Engineer: The target is the DNA starvation/stationary phase protection protein from Paenibacillus sp. YN15.

Target sequence: MLKTDPRADLKPVLESLNQQVAEWTVLYMKWHHFHWYLTGENFFTLHEKFEQLYNEAALNLDELAERMLALDGAPASTLKECLSLAAVKEATGKESPDQMVESAWKDLEYIAGELSKGIELADEHKDDPTADMLTGLKGKVEKHIWMLKSYLK

Starting antibody Fv: VH: EVKLVESGGDLVKPGGSLKLSCAASGFTFSTYWMSWVRQTPDKRLEWVATIVQNGSFDYYPDSVKGRFTISRDNAKNTLYLQMSSLKSEDTAMYYCAREFYYSRFTLGYWGQGTTVTVSS VL: DIELTQSPSSLTVTAGEKVTMSCKSSQSLENISINVNSLTWYQQKPGQPPKLLIYWASTRHSGVPDRFTGSGSGRDFTLTISSVQAEDLAVYYCQNSLSRLGTFGAGTKLELK

Backbone model:
């Protein structure tokens, strides 16, 4: 009888989840920066959009971190740790409004690709609840990508 | 099977430029992070560059930052390394490498390498 | 930056002998989030590229013979070959795989008498 670990080896799934925790943590702060420093003729629309995005980032990182805890993982939980893990780059402070929107959808395209790998890893390790969670998140991310790209057309 | 084939290595003078290519096959290229690692004549291995799966982010050690640029063309399944301001210490065998599926910062597959020699 | 010190720089042994080599890190390679040590071993045979041997300090890659054992934690790691074969003649490298700053040890060269 296996002692307390019936899911054999979920470490690749945990690594994928932890990467996501770090990425969404960085995006949370980055999209606050865009929300605060946005200027121009589309201010009210983009101000509201970036607020929606950083609020979703906070919900996403919490769900991902709690899934790790449910799997006996230990989510990244300091800003230094998250910066060291995340591939998404922080705001430069020099983005124009259109560059902020472009940055957001490109970051989200990267995230969607990482979610696809996480889904494959979860499926391979028979972690159906994680695969389902990541699949739902990917759909929401892809919808945001479509909206942000449509704004720039 | 996973296959990585580097090309473009040559003899160049200090201050010169060179672009390396790596043709990838046997896997879905656009889903993996890719790296360049070089092996100097004393057989030491040195990480040179990493690029994420969609090309949006790239990373370098201080030794090559500002001189080397990693890029990828996912439609052509090809990884690139643009090198400029070459120095004699850049002389090495340059390997194209793919992330390991289970451990991202482990290099699961390596090409055969292409040799760059920087000499006057 | 995390530095890796491999020792010895070379080993000469008789076929069938047990071989042990060391990789020491300047900082802990413990990945607390997933409870592994992020230390990777590669094997490079003459005229070939490096090949993945062991990941997470102690997990053998698919196809790696049972005679290869990785061990250690934190800052101190060991690769053991329980009975060296002729095909094991190579340089063995350790790598910090904790972050994208993939630093390598200088290698340990294994030769047969």
């Amino acid at each position: 009888m296996l002692k307390t670990d019936p899911r054999a080896d979920l470490k690749p799934v945990l690594e994928s989840l932890n990467q996501q925790v770090a990425e969404w943590t960085v995006l949370y702060m980055k999209w606050h920066h865009f929300h605060w420093y946005l200027t121009g003729e589309n201010f009210f629309t983009l101000h509201e959009k970036f607020e929606q995005l950083y609020n979703e980032a906070a919900l996403n990182l919490d769900e991902l971190a709690e899934r790790m805890l449910a799997l006996d993982g230990a989510p990244a939980s300091t800003l230094k740790e998250c910066l060291s893990l995340a591939a998404v780059k922080e705001a430069t402070g020099k983005e124009s409004p259109d560059q902020m929107v472009e940055s957001a959808w490109k970051d989200l395209e990267y995230i969607a690709g990482e979610l696809s790998k996480g889904i494959e890893l979860a499926d391979e390790h028979k972690d159906d609840p994680t695969a389902d969670m990541l699949t739902g998140l990917k759909g929401k991310v892809e919808k945001h990508i479509w909206m942000l790209k449509s704004y720039l057309k | 099977e996973v296959k990585l084939v580097e090309s473009g290595g040559d003899l160049v003078k200090p201050g010169g430029s060179l672009k390396l290519s790596c043709a990838a096959s046997g896997f879905t290229f656009s889903t993996y992070w890719m790296s360049w690692v070089r092996q100097t004549p004393d057989k030491r291995l040195e990480w040179v560059a990493t690029i994420v799966q969609n090309g949006s982010f790239d990373y370098y050690p201080d030794s090559v930052k500002g001189r080397f640029t990693i890029s990828r063309d996912n439609a052509k399944n090809t990884l690139y390394l643009q090198m400029s301001s070459l120095k004699s210490e850049d002389t090495a065998m340059y390997y194209c490498a793919r992330e390991f599926y289970y451990s991202r910062f482990t290099l699961g597959y390596w090409g055969q390498g292409t040799t760059v020699t920087v000499s006057s | 930056d995390i530095e890796l010190t491999q020792s010895p720089s070379s080993l000469t042994v008789t076929a069938g002998e047990k071989v042990t080599m060391s990789c020491k890190s300047s900082q802990s390679l413990e990945n607390i989030s997933i409870n592994v040590n992020s230390l990777t071993w590669y094997q490079q045979k003459p005229g070939q590229p490096p090949k993945l041997l062991i990941y997470w300090a102690s997990t053998r890659h698919s196809g790696v013979p049972d005679r290869f054992t990785g061990s250690g934690s934190g800052r101190d790691f060991t690769l053991t070959i329980s009975s060296v074969q002729a095909e094991d003649l190579a340089v063995y490298y350790c790598q910090n795989s904790l972050s994208r700053l993939g630093t390598f040890g200088a290698g340990t060269k294994l030769e047969l008498k």

Analyst: All structures and outcomes here are a model's predictions, untested by experiment.

Engineer: Numbering sequentially along the heavy (HC) and light (LC) chains, the first trial swaps HC Val52 to Leu and HC Tyr101 to Trp. What happens?

Analyst: It is predicted to bind much worse, so the starting design remains the parent. HC Leu52 still rests on target Tyr110. HC Trp101 keeps packing on target Lys117 and Leu121 and adds Glu120, but loses the backbone hydrogen bond to Lys117. The pose shifts, and HC Asn54 and Phe57 leave target Tyr110, suggesting that the added bulk fits poorly.

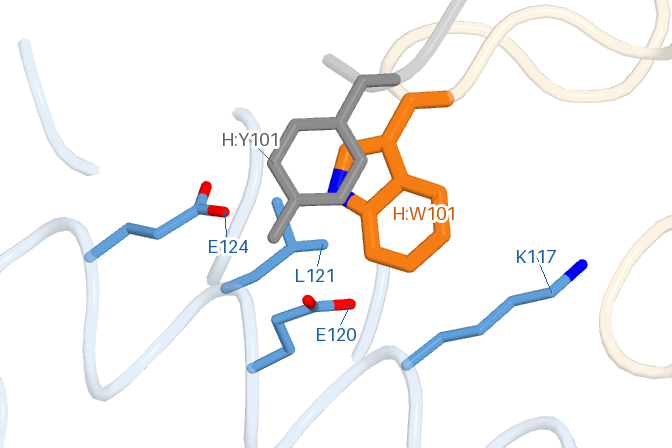
HC Tyr101 to Trp, with the old side chain gray, the new one orange, and target Lys117, Glu120, Leu121 and Glu124 blue. Here and below, any dashes link polar atoms that lie close in one sampled model; the description keeps to bonds found in a majority of the models.

Engineer: What about HC Phe100 to His with LC Arg100 to Lys?

Analyst: That pair is predicted to be helpful and becomes the parent. HC residue 100 only grazes target Lys117 either way. LC Lys100 keeps arginine's hydrogen bonds to the target backbone at Ser84 and Ala86 and adds Leu83. Its compact charged tip may suit the carbonyls at this helix end, though neither swap is tested alone.

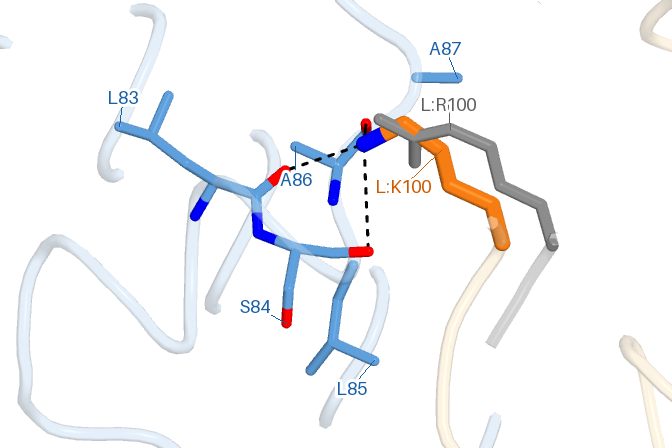
LC Arg100 to Lys beside target Leu83, Ser84 and Ala86.

Engineer: And HC Tyr59 to Asn with HC Tyr102 to Thr?

Analyst: By the model, this is less likely to bind. HC Tyr59 packs on target Ala87 and Lys89 and bonds to the Ala87 backbone, whereas Asn merely brushes Lys89. HC Thr102 keeps target Pro12 but loses Leu121 and His125. The shorter side chains seem to give up contact without compensation.

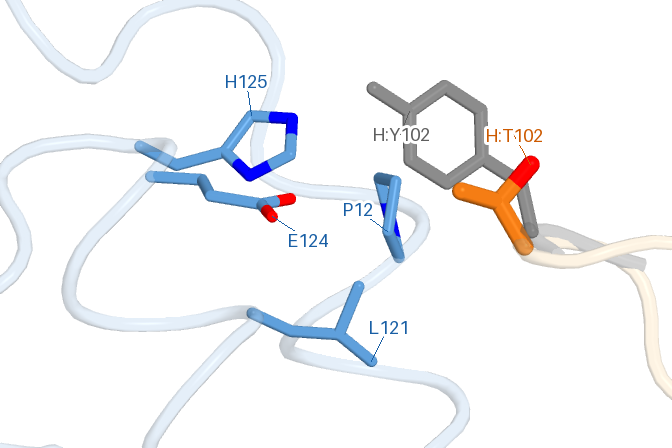
HC Tyr102 to Thr near target Pro12, Leu121 and His125.

Engineer: How do HC Phe57 to Asn and HC Tyr102 to Asp fare?

Analyst: They are computed to be favorable, and both carry forward. HC Asn57 keeps target Ala87 and Val88, leaves Tyr110, and replaces packing with hydrogen bonds to Asp107 and the Lys89 backbone. HC Asp58 gains a salt bridge to target Lys89. HC Asp102, like threonine, retains only target Pro12, so the new polar network is a plausible explanation.

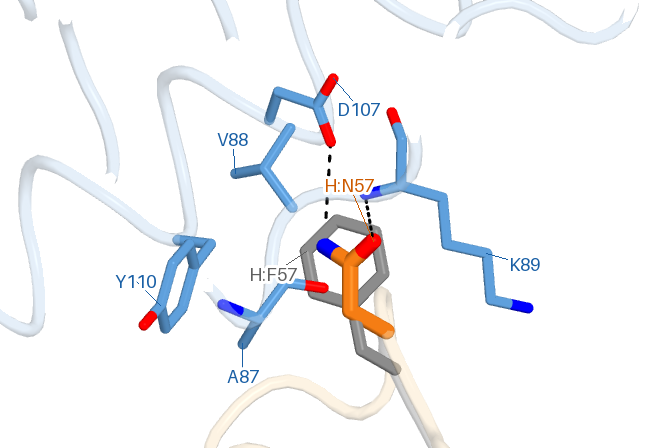
HC Phe57 to Asn among target Ala87, Val88, Lys89 and Asp107.

Engineer: Next, HC Asp58 to Leu and HC Phe105 to Tyr?

Analyst: These are predicted to be very harmful. Uncharged HC Leu58 cannot keep the salt bridge to target Lys89, and HC Asn57 loses both hydrogen bonds. HC Tyr105 trades packing on target Leu85 for a bond to its backbone. Renewed contact between HC Tyr59 and target Ala87 apparently cannot compensate.

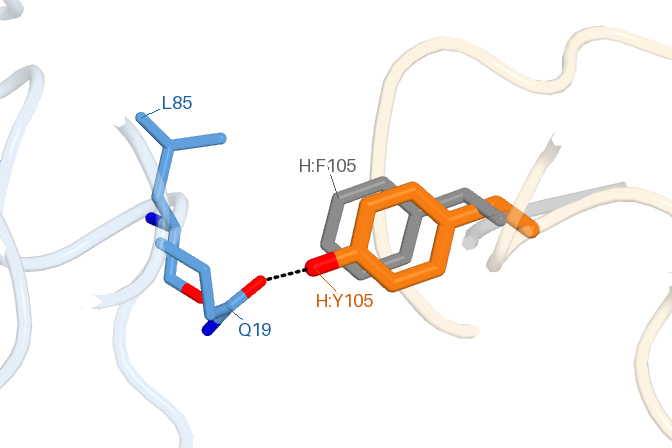
HC Phe105 to Tyr with target Gln19 and Leu85.

Engineer: What comes of HC Trp33 to His and HC Asn57 to Trp?

Analyst: The design is predicted to bind worse. HC His33 keeps target Tyr110 and the hydrogen bond to Glu114, but the smaller ring loses packing on Ala87 and Glu114. HC Trp57 still bonds to target Asp107, though no longer to the Lys89 backbone. Either loss could matter.

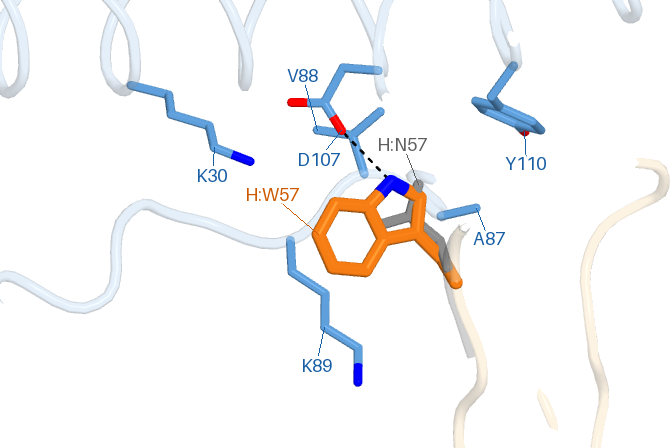
HC Asn57 to Trp near target Ala87, Val88, Lys89 and Asp107.

Engineer: Suppose we take HC Val52 to Ala, HC Tyr101 to Gln and HC Ser103 to Arg.

Analyst: That is computed to be strongly unfavorable. HC Ala52 still touches target Tyr110, and HC Arg103 turns a glancing contact with target Glu15 into a salt bridge. However, HC Gln101 has no lasting contact, where tyrosine lies across target Lys117, Leu121 and Glu124 and bonds to Glu120 and Glu124. That loss probably outweighs the new bridge.

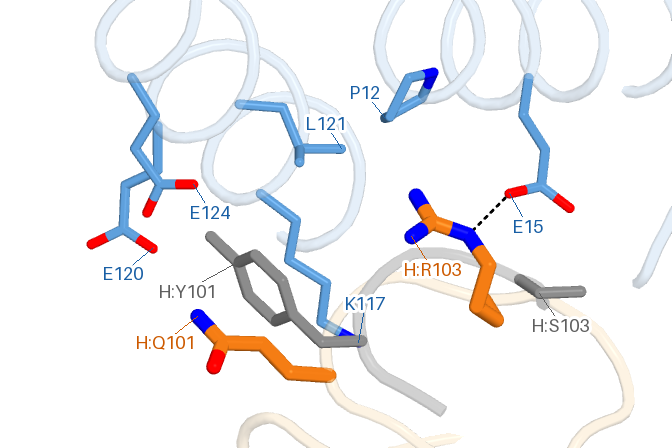
HC Tyr101 to Gln and HC Ser103 to Arg with target Pro12, Glu15, Lys117 and Glu124.

Engineer: What about LC Trp56 to Leu and LC Ser99 to His?

Analyst: The model makes this far less likely to bind. LC Trp56 covers target Lys11 and Pro12, while leucine hardly reaches Lys11. LC His99 sits against target Ser84 as serine does, but LC Lys100 loses its backbone bond there. Both patches may suffer.

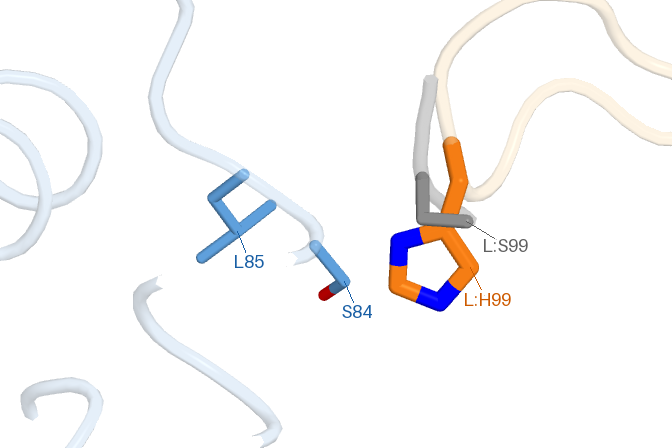
LC Ser99 to His beside target Ser84 and Leu85.

Engineer: And HC Val52 to Ile, LC Ser33 to Glu and LC Leu98 to Arg?

Analyst: Together they are predicted to bind much worse. HC Ile52 stays on target Tyr110, and LC Arg98 gains a salt bridge to target Glu81, where leucine only skims Leu85. But LC Glu33 loses serine's hydrogen bonds to target Asn18 and Glu81 and brings negative charge near Glu81, which likely repels it.

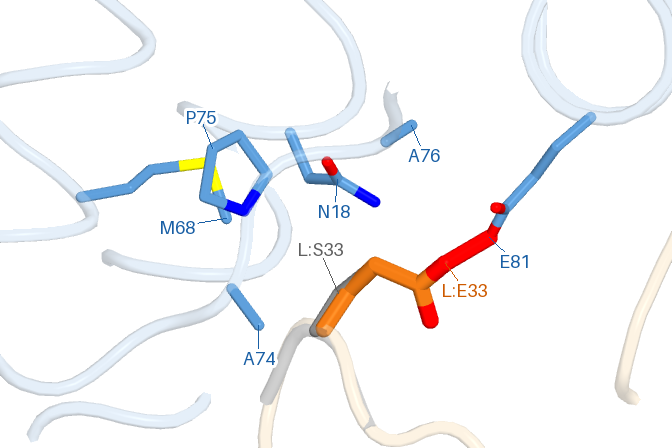
LC Ser33 to Glu among target Asn18, Ala74 and Glu81.

Engineer: How about HC Tyr101 to Asp with LC Ser99 to Gly?

Analyst: This trial is predicted to be very harmful. HC Asp101 loses tyrosine's packing and hydrogen bonds, only grazing target Leu121. A short acid is probably a poor match beside target Glu120 and Glu124. LC Gly99, lacking a side chain, lets go of target Ser84.

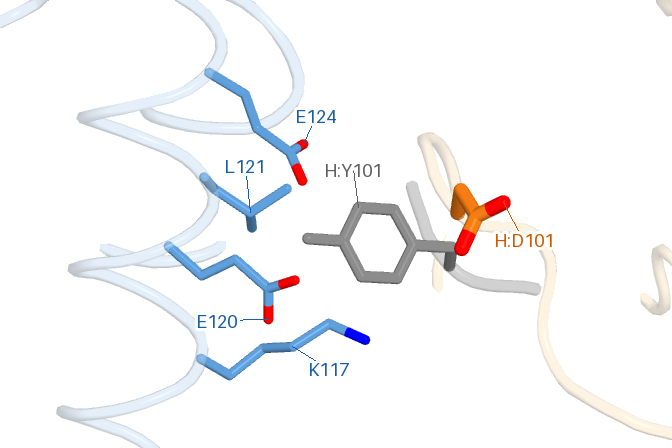
HC Tyr101 to Asp near target Lys117, Glu120, Leu121 and Glu124.

Engineer: What follows from HC Gln53 to Glu, HC Glu99 to Pro and HC Phe105 to Tyr?

Analyst: The set is computed to be highly unfavorable. HC Gln53 can donate hydrogen bonds to target Glu114 and the Tyr110 backbone, whereas glutamate loses both and faces Glu114 with like charge. HC Pro99 drops the salt bridge to target Lys117, and HC Tyr105 again exchanges packing on target Leu85 for a backbone bond. Their shares cannot be separated.

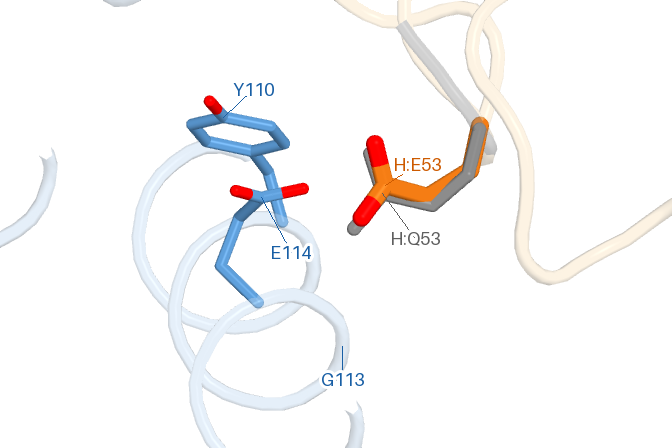
HC Gln53 to Glu beside target Tyr110, Gly113 and Glu114.

Engineer: And HC Phe105 to Leu with LC Asn35 to Asp?

Analyst: Binding is predicted to be worse. LC Asp35 turns a faint contact with target Lys11 into a hydrogen bond through its own backbone, but HC Leu105 loses hold of target Leu85. HC Trp33 and Asn57 also lose bonds to target Glu114 and Asp107, respectively, so the losses seem to dominate.

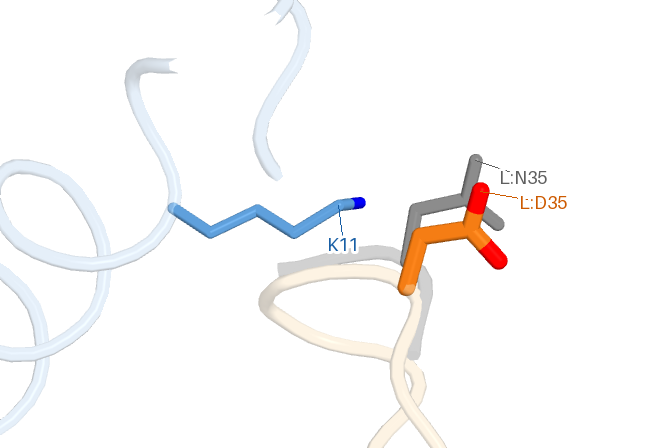
LC Asn35 to Asp next to target Lys11.

Engineer: What about HC Glu99 to Arg, HC Ser103 to Ala and HC Arg104 to Trp?

Analyst: This is more likely to bind, by the model, and becomes the parent. HC Arg104 forms a salt bridge with target Glu114 but sits near positive Lys117. Tryptophan hydrogen-bonds to Glu114 and spreads over target Glu15, Ser16, Gln19, Lys117 and Leu121. HC residue 103 stays marginal. HC Arg99 replaces a salt bridge to target Lys117 with like charge, so the new packing may be covering a cost.

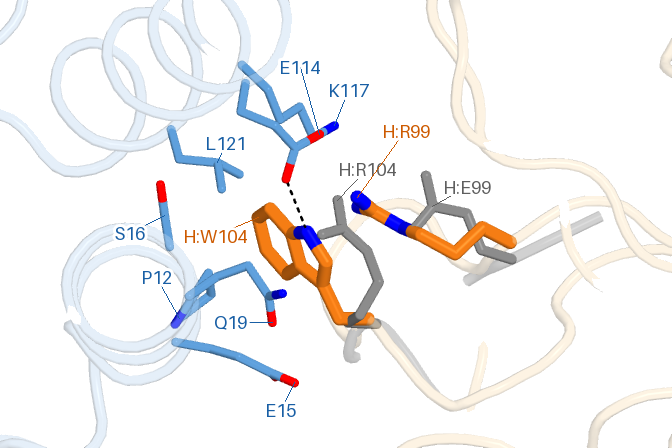
HC Arg104 to Trp and HC Glu99 to Arg with target Glu15, Gln19, Glu114 and Lys117.

Engineer: How do HC Ala103 to His, LC Ile32 to Tyr and LC Lys100 to Val fare?

Analyst: They are computed to be strongly unfavorable. HC His103 gains packing and a hydrogen bond with target Glu15, and LC residue 32 still only skims target Ala74. LC Val100 loses lysine's bonds to the backbone of target Leu83, Ser84 and Ala86, along with its packing. Valine's short, nonpolar side chain is the likely problem.

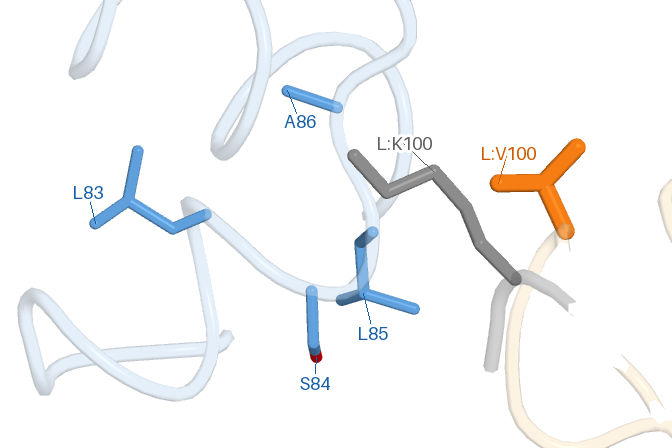
LC Lys100 to Val beside target Leu83, Ser84, Leu85 and Ala86.

Engineer: Which design is best overall?

Analyst: The current parent, predicted to bind far better than the start. It carries LC Arg100 to Lys and, on HC, Phe57 to Asn, Glu99 to Arg, Phe100 to His, Tyr102 to Asp, Ser103 to Ala and Arg104 to Trp.

Final sequence: VH: EVKLVESGGDLVKPGGSLKLSCAASGFTFSTYWMSWVRQTPDKRLEWVATIVQNGSNDYYPDSVKGRFTISRDNAKNTLYLQMSSLKSEDTAMYYCARRHYDAWFTLGYWGQGTTVTVSS VL: DIELTQSPSSLTVTAGEKVTMSCKSSQSLENISINVNSLTWYQQKPGQPPKLLIYWASTRHSGVPDRFTGSGSGRDFTLTISSVQAEDLAVYYCQNSLSKLGTFGAGTKLELK

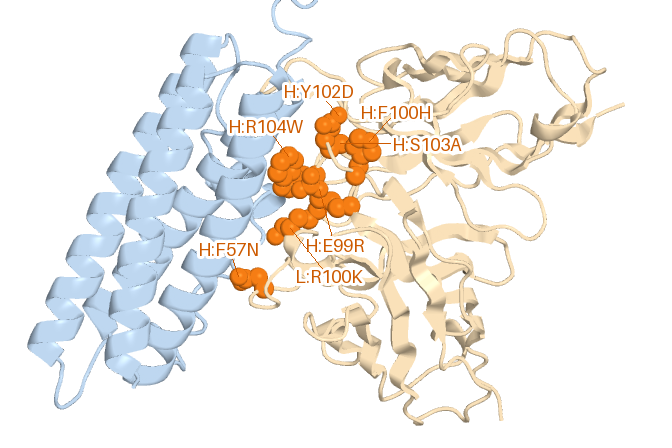
The final complex, with the target pale blue, the binder pale orange and side chains that differ from the start as orange spheres.

Engineer: So what does this target want from a binder?

Analyst: The swaps come in groups, so individual preferences are inferences. The predictions favor aromatics against the target's helices: Trp at HC 33, HC 104 and LC 56, Tyr at HC 101 and Phe at HC 105. They also favor well-matched polar partners: HC Gln53 for target Glu114, HC Asn57 and Asp58 for target Asp107 and Lys89, LC Ser33 for target Asn18 and Ala74, and LC Lys100 for the target backbone around Ser84.

They argue against shrinking those aromatics, enlarging HC Tyr101, or placing acids beside target Glu81 or Glu114. Val is the safer choice at HC 52, though its contacts do not explain why.